The target was a low molecular weight protein arginine phosphatase from Candidatus Methanollivieraceae.

Target sequence: MPKSNHKKYKSILIVCSANTCRSPMAEAMLKKMIPDGIEIRSAGVSSIARNGGLMSLDARLALDDDEFYDEFFENFRTTSLRWHRDLIEQSDLILSMTREQKDKVLEFEEAKEKEVFTLKEFVRDDGSYKSSIFEDDISDPFGEDDSSYLRCREEIERCLKKVMEDVT

Starting nanobody, numbered sequentially along the chain: QVQLQESGGGLVQAGGSLRLSCAASGRTDNASFMAWFRQTPGKEREFVAAIRWSSGRTLYADSVKGRLTISRGNAKNTVSLQMNVLKPDDTAVYYCAAIFSMIDYNYAYWGQGTQVTVSS

All structures and changes in binding were predicted computationally, and none was measured in the laboratory.

## Trial 1: A50L/R57I

The CDR2 mutations A50L/R57I were predicted to be severely damaging. In the starting design, which remained the reference, Ala50 lay against the target's Leu57, while Arg57 paired with target Asp146 and engaged the side chain and backbone of Leu61. Leucine may have crowded the helix bearing Leu57, and isoleucine could not form the salt bridge, but no reliable complex emerged to separate these effects.

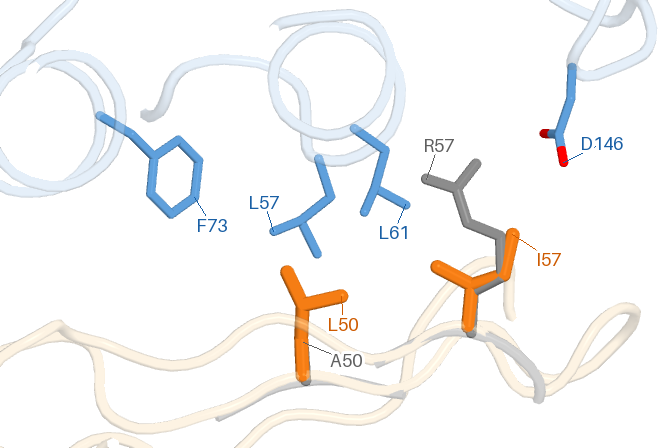
R57I and A50L overlaid on the reference pose near target Leu57, Leu61 and Asp146, with old side chains gray, new ones orange and target residues blue. Throughout, dashed lines are the polar contacts of just the one model drawn; the text follows the consensus of the predictions, so the two can differ.

## Trial 2: R52N/L59W/I99M

The R52N/L59W/I99M variant was expected to be a much weaker binder. Nanobody Arg52 had formed salt bridges with target Asp58 and Asp146, Leu59 had rested on target Arg60 and Phe73, and Ile99 in CDR3 had grazed target Leu57. The variant could not be placed with confidence; lost positive charge and the bulk of tryptophan were both plausible causes.

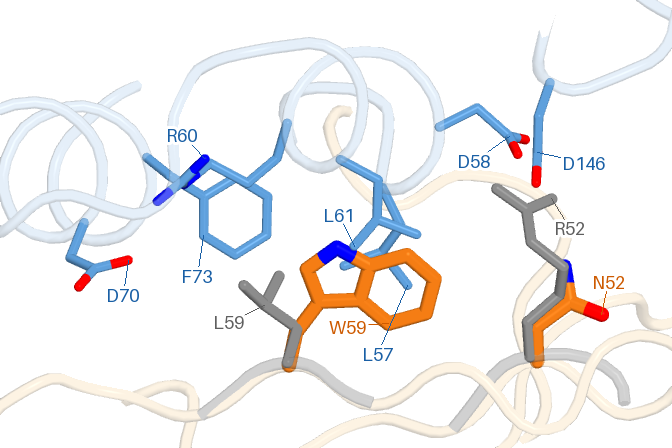
L59W and R52N overlaid on the reference pose, with target Asp58, Arg60, Phe73 and Asp146.

## Trial 3: F33Y/R52P/L59I

Combining F33Y/R52P/L59I was predicted to be highly damaging. Phe33 in CDR1 had covered target Leu57, Asp58 and Leu61, a largely nonpolar patch where an added hydroxyl might fit poorly. Proline removed the charge of nanobody Arg52, and isoleucine reshaped the side chain facing target Phe73. Without a dependable model of the complex, the individual effects stayed unresolved.

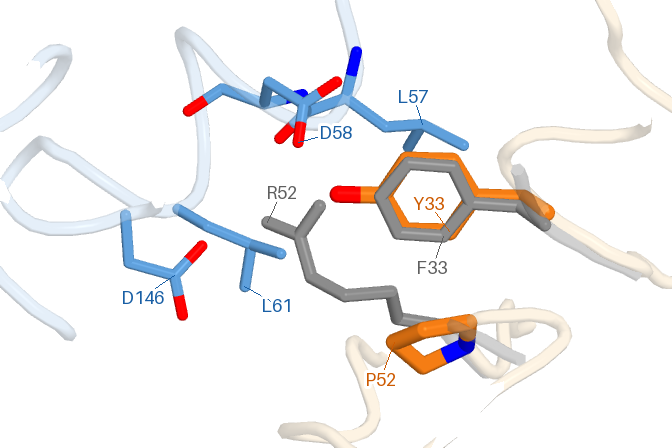
F33Y and R52P superimposed on the reference pose, beside target Leu57, Asp58, Leu61 and Asp146.

## Trial 4: S101T

S101T, in CDR3, was predicted to be tolerated, with essentially no change in binding. Serine had only brushed the target's Phe142, whereas threonine, with its extra methyl group, packed against it. The closer contact brought no evident benefit, and the mutation was not kept.

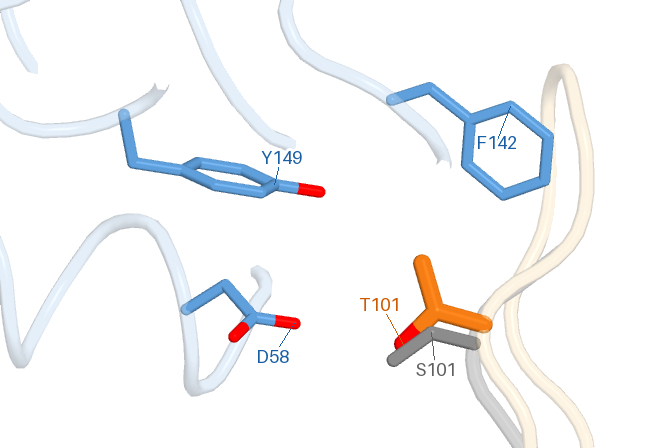
S101T with target Asp58, Phe142 and Tyr149.

## Trial 5: I103G

The CDR3 mutation I103G was predicted to be strongly advantageous, and the variant became the reference. Isoleucine had leaned on target Phe142; glycine only skimmed Asp140, Pro141, Phe142 and Tyr149. Elsewhere, nanobody Phe47 gained contact with target Leu57, and nanobody Arg52 and Ser54 formed hydrogen bonds to the backbone of target Glu144. Removing a bulky side chain may have let the nanobody settle closer against this target loop.

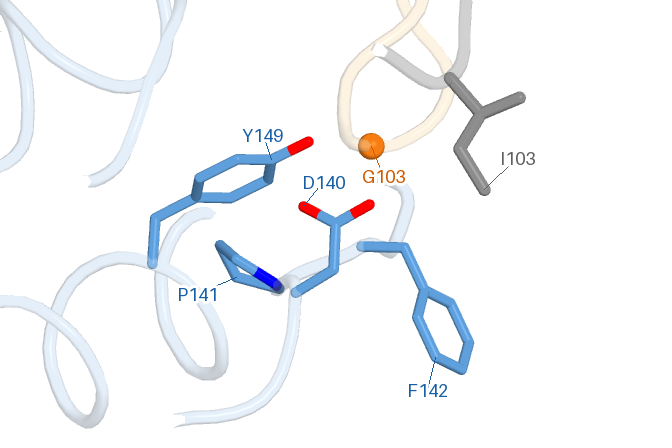
I103G beside target Asp140, Pro141, Phe142 and Tyr149.

## Trial 6: L59F/D104E

With L59F/D104E, the nanobody was expected to be a far weaker binder. Leu59 had spanned target Arg60, Leu61 and Phe73, but phenylalanine retained only Leu61, and the CDR2 hydrogen bonds to the target backbone at Leu61 and Glu144 disappeared. In CDR3, Glu104 preserved aspartate's salt bridge to target Arg22 and added hydrogen bonds to the backbone of Ser17, Ala18 and Arg22. This pattern suggested a poor fit for the aromatic ring, although the trial did not isolate it.

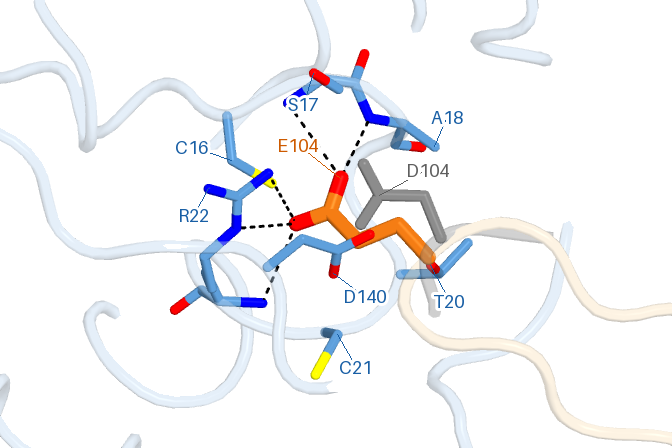
D104E among target Ser17, Ala18, Thr20, Arg22 and Asp140.

## Trial 7: A50S/R52N

A50S/R52N was predicted to be very damaging. Serine put a polar group where nanobody Ala50 had met target Leu57, and asparagine lacked the reach and charge with which Arg52 had engaged target Asp58 and Asp146. Either change could have explained why no credible binding mode was found.

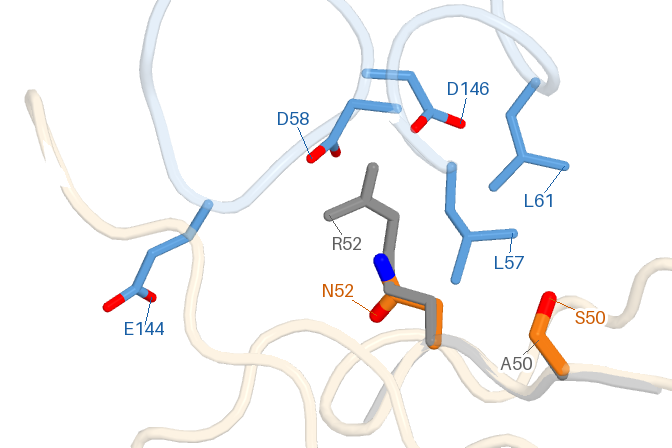
R52N and A50S overlaid on the reference pose, with target Leu57, Asp58, Glu144 and Asp146.

## Trial 8: R57Y/S101N/Y105R

The mutations R57Y/S101N/Y105R were expected to give a much weaker binder. Tyr57 still lay on target Leu61 but lost arginine's hydrogen bond to that residue and its salt bridge to Asp146. The CDR2 hydrogen bonds to target Glu144 also vanished. In CDR3, Asn101 kept the reference's hydrogen bond to target Asp58, and Arg105 gained contact with target Ile48, so the polar losses in CDR2 seemed the likelier cause.

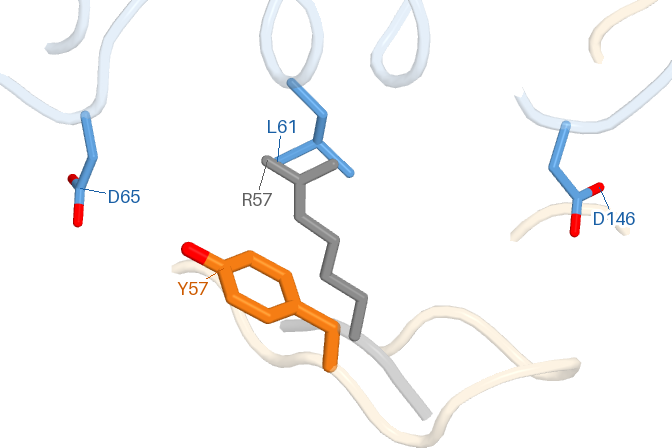
R57Y with target Leu61, Asp65 and Asp146.

## Trial 9: R52N/R57Q/L59D

Introducing R52N/R57Q/L59D into CDR2 was predicted to be severely damaging. The salt bridges to target Asp58 and Asp146 were gone, and the nanobody adopted another orientation. Its Asn52 and Asp59 merely grazed target Gly52 and Asn51, respectively, and Gln57 found no lasting partner. Stripped of positive charge and given an acid, the loop probably no longer complemented its acidic site.

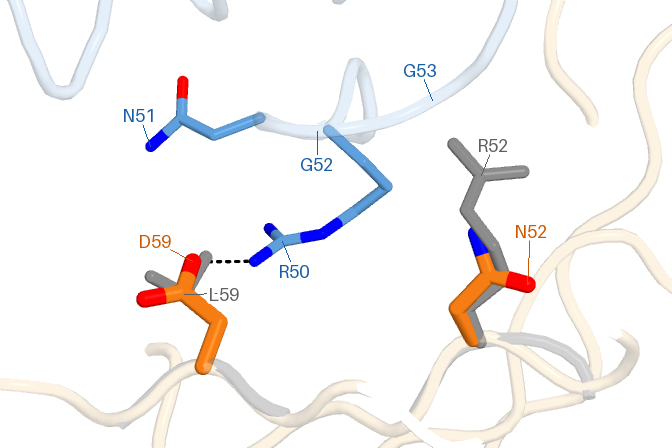
L59D and R52N near target Arg50, Asn51, Gly52 and Gly53, with the reference nanobody laid onto the new pose.

## Trial 10: F33S/A50P/S101G

F33S/A50P/S101G was expected to make a far weaker binder. Serine removed the ring covering target Leu57 and Leu61, proline constrained the nanobody backbone beside that patch, and glycine gave up the hydroxyl available to target Asp58. The complex was too uncertain to show which change mattered most.

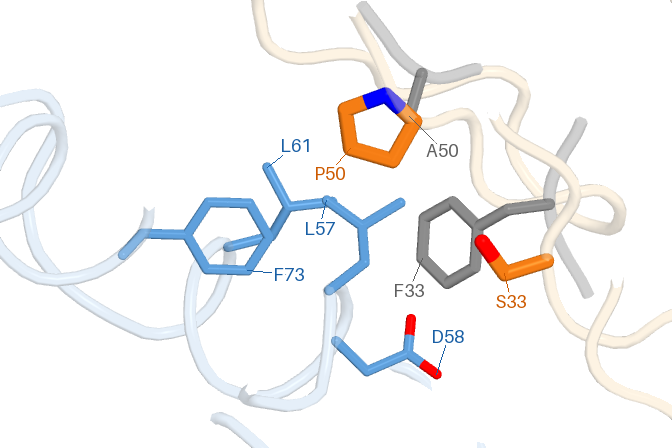
F33S and A50P with target Leu57, Asp58, Leu61 and Phe73.

## Trial 11: M102Y/A108Y

The CDR3 pair M102Y/A108Y was predicted to be advantageous and joined I103G in the reference. Neither original residue had made a persistent contact. Tyr108 now packed against target Leu54 and Tyr102 lightly touched target Phe142, although Ser101 lost its hydrogen bond to target Asp58. Burying more nonpolar surface was a plausible source of the gain, but neither tyrosine was tested alone.

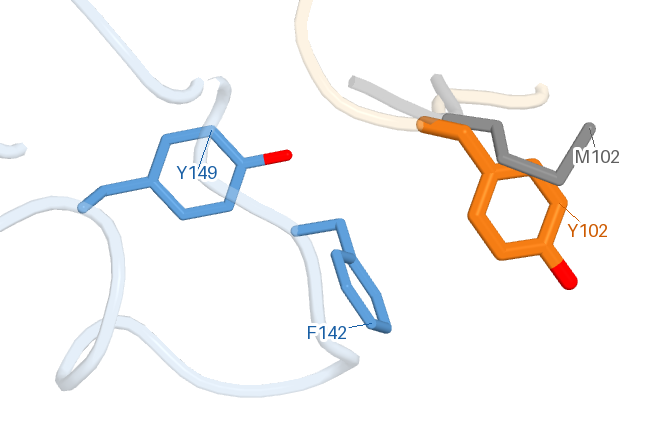
M102Y beside target Phe142 and Tyr149.

## Trial 12: S101V

S101V was predicted to be neutral, and the reference stood. Like serine, valine made only glancing contact with target Asp58, and it also brushed Tyr149. Framework Lys65 gained a salt bridge to target Asp65, while nanobody Asp104 lost a backbone hydrogen bond to target Asp140. Together with S101T, this suggested that the position accepted small side chains with or without a hydroxyl.

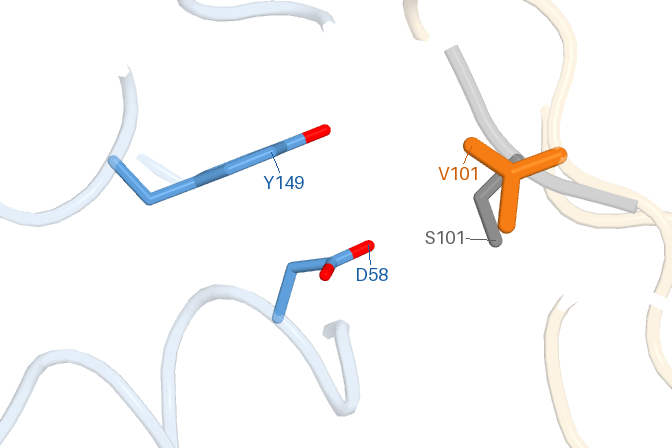
S101V with target Asp58 and Tyr149.

## Trial 13: G56N/D104E

G56N/D104E was predicted to be tolerated without clear gain and was not carried forward. Position 56 in CDR2 made no stable contact before or after. Glu104 kept the salt bridge to target Arg22 and reached the backbone of Ser17 and Ala18, while remaining near the like charge of target Asp140. That glutamate was accommodated here pointed further toward L59F as the liability in trial 6.

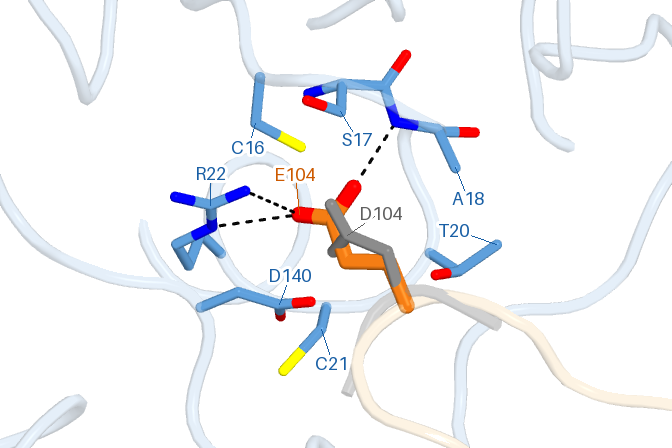
D104E with target Cys16, Ser17, Ala18, Arg22 and Asp140.

## Trial 14: F33E/S54G

The F33E/S54G variant was expected to be a much weaker binder, and no convincing complex was obtained. Replacing Phe33 with glutamate would have put a carboxylate against target Leu57 and Leu61 and beside Asp58, presumably costing both desolvation and repulsion. Glycine also removed the CDR2 hydroxyl available to the backbone of target Glu144.

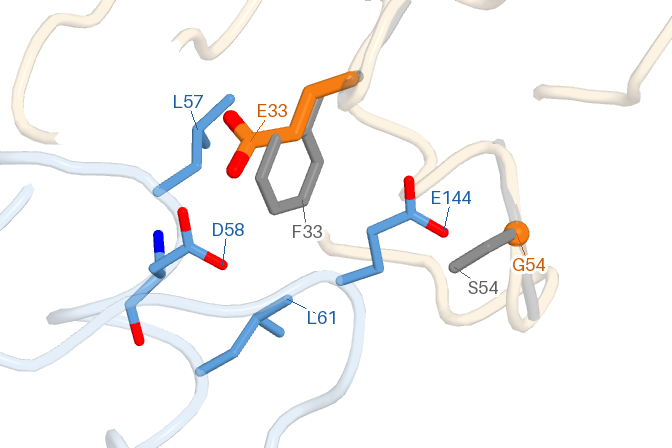
F33E and S54G superimposed on the reference pose, near target Leu57, Asp58, Leu61 and Glu144.

## Trial 15: T58M/G103Y/Y108D

Together, T58M/G103Y/Y108D were predicted to be highly damaging. Tyr103 pressed on target Phe142, the nanobody shifted, and its Asp104 lost contact with target Ala18, Thr20 and Arg22. Asp108 did not replace tyrosine's packing on target Leu54, while Met58, like threonine, scarcely met target Leu61. Renewed bulk at position 103 may have displaced CDR3, consistent with trial 5, though the lost ring at 108 could also have contributed.

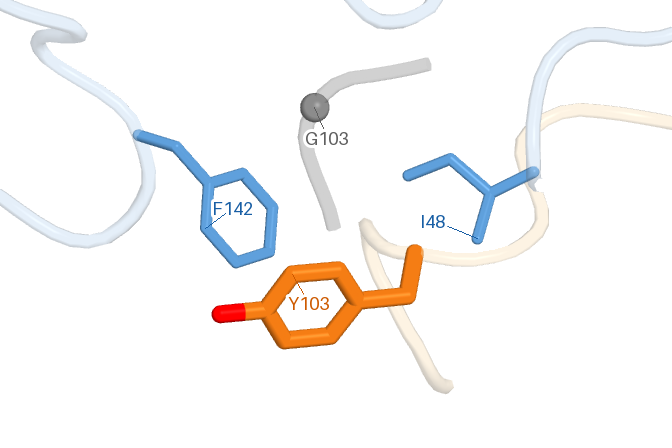
G103Y with target Ile48 and Phe142, the reference nanobody laid onto the new pose.

## Trial 16: M34Y/R52K/D104E

M34Y/R52K/D104E was expected to yield a stronger binder and became the reference. Lys52 preserved the salt bridges to target Asp58 and Asp146 and added packing on Leu61. Glu104 held target Arg22, gained hydrogen bonds to Ser17 and the Ala18 backbone, and reached Ile48. Tyr34 in CDR1, like methionine, made no sustained contact. Since D104E had brought no gain alongside G56N, the benefit could be assigned only to the combination.

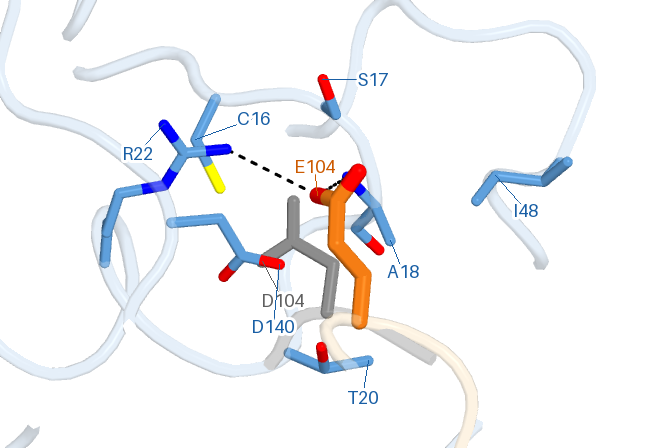
D104E among target Ser17, Ala18, Thr20, Arg22, Ile48 and Asp140.

## What the predictions favored

The best design carried M34Y/R52K/M102Y/G103 and D104E/A108Y, its glycine coming from I103G, and was expected to be a much stronger binder than the starting nanobody.

Final sequence: QVQLQESGGGLVQAGGSLRLSCAASGRTDNASFYAWFRQTPGKEREFVAAIKWSSGRTLYADSVKGRLTISRGNAKNTVSLQMNVLKPDDTAVYYCAAIFSYGEYNYYYWGQGTQVTVSS

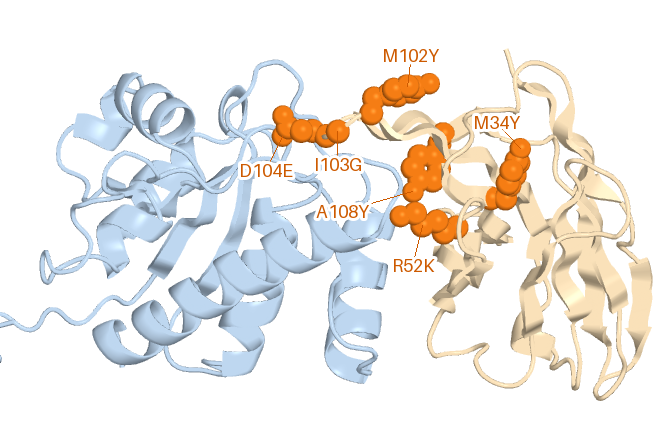
The final complex, with the target pale blue, the nanobody pale orange and side chains that differ from the start as orange spheres.

The predictions favored a closely fitted nonpolar surface over target Leu57, Leu61 and Phe73, supplied by nanobody Phe33, Phe47, Ala50 and Leu59. Beside it, target Asp58 and Asp146 called for long cationic side chains: lysine or arginine at binder position 52, and arginine at 57. Framework Glu44 paired with target Arg77, and framework Lys65 with target Asp65 and Asp70.

In CDR3, the preferred arrangement had glycine at 103, an acid at 104 reaching the target loop from Ser17 to Arg22, and tyrosine at 108 joining framework Phe37 on target Leu54. Position 101 accepted serine, threonine or valine. The predictions argued against bulk at 103 and, on the evidence of combined mutations only, against losing the positive charge at 52 or 57 or replacing Phe33, Ala50 or Leu59.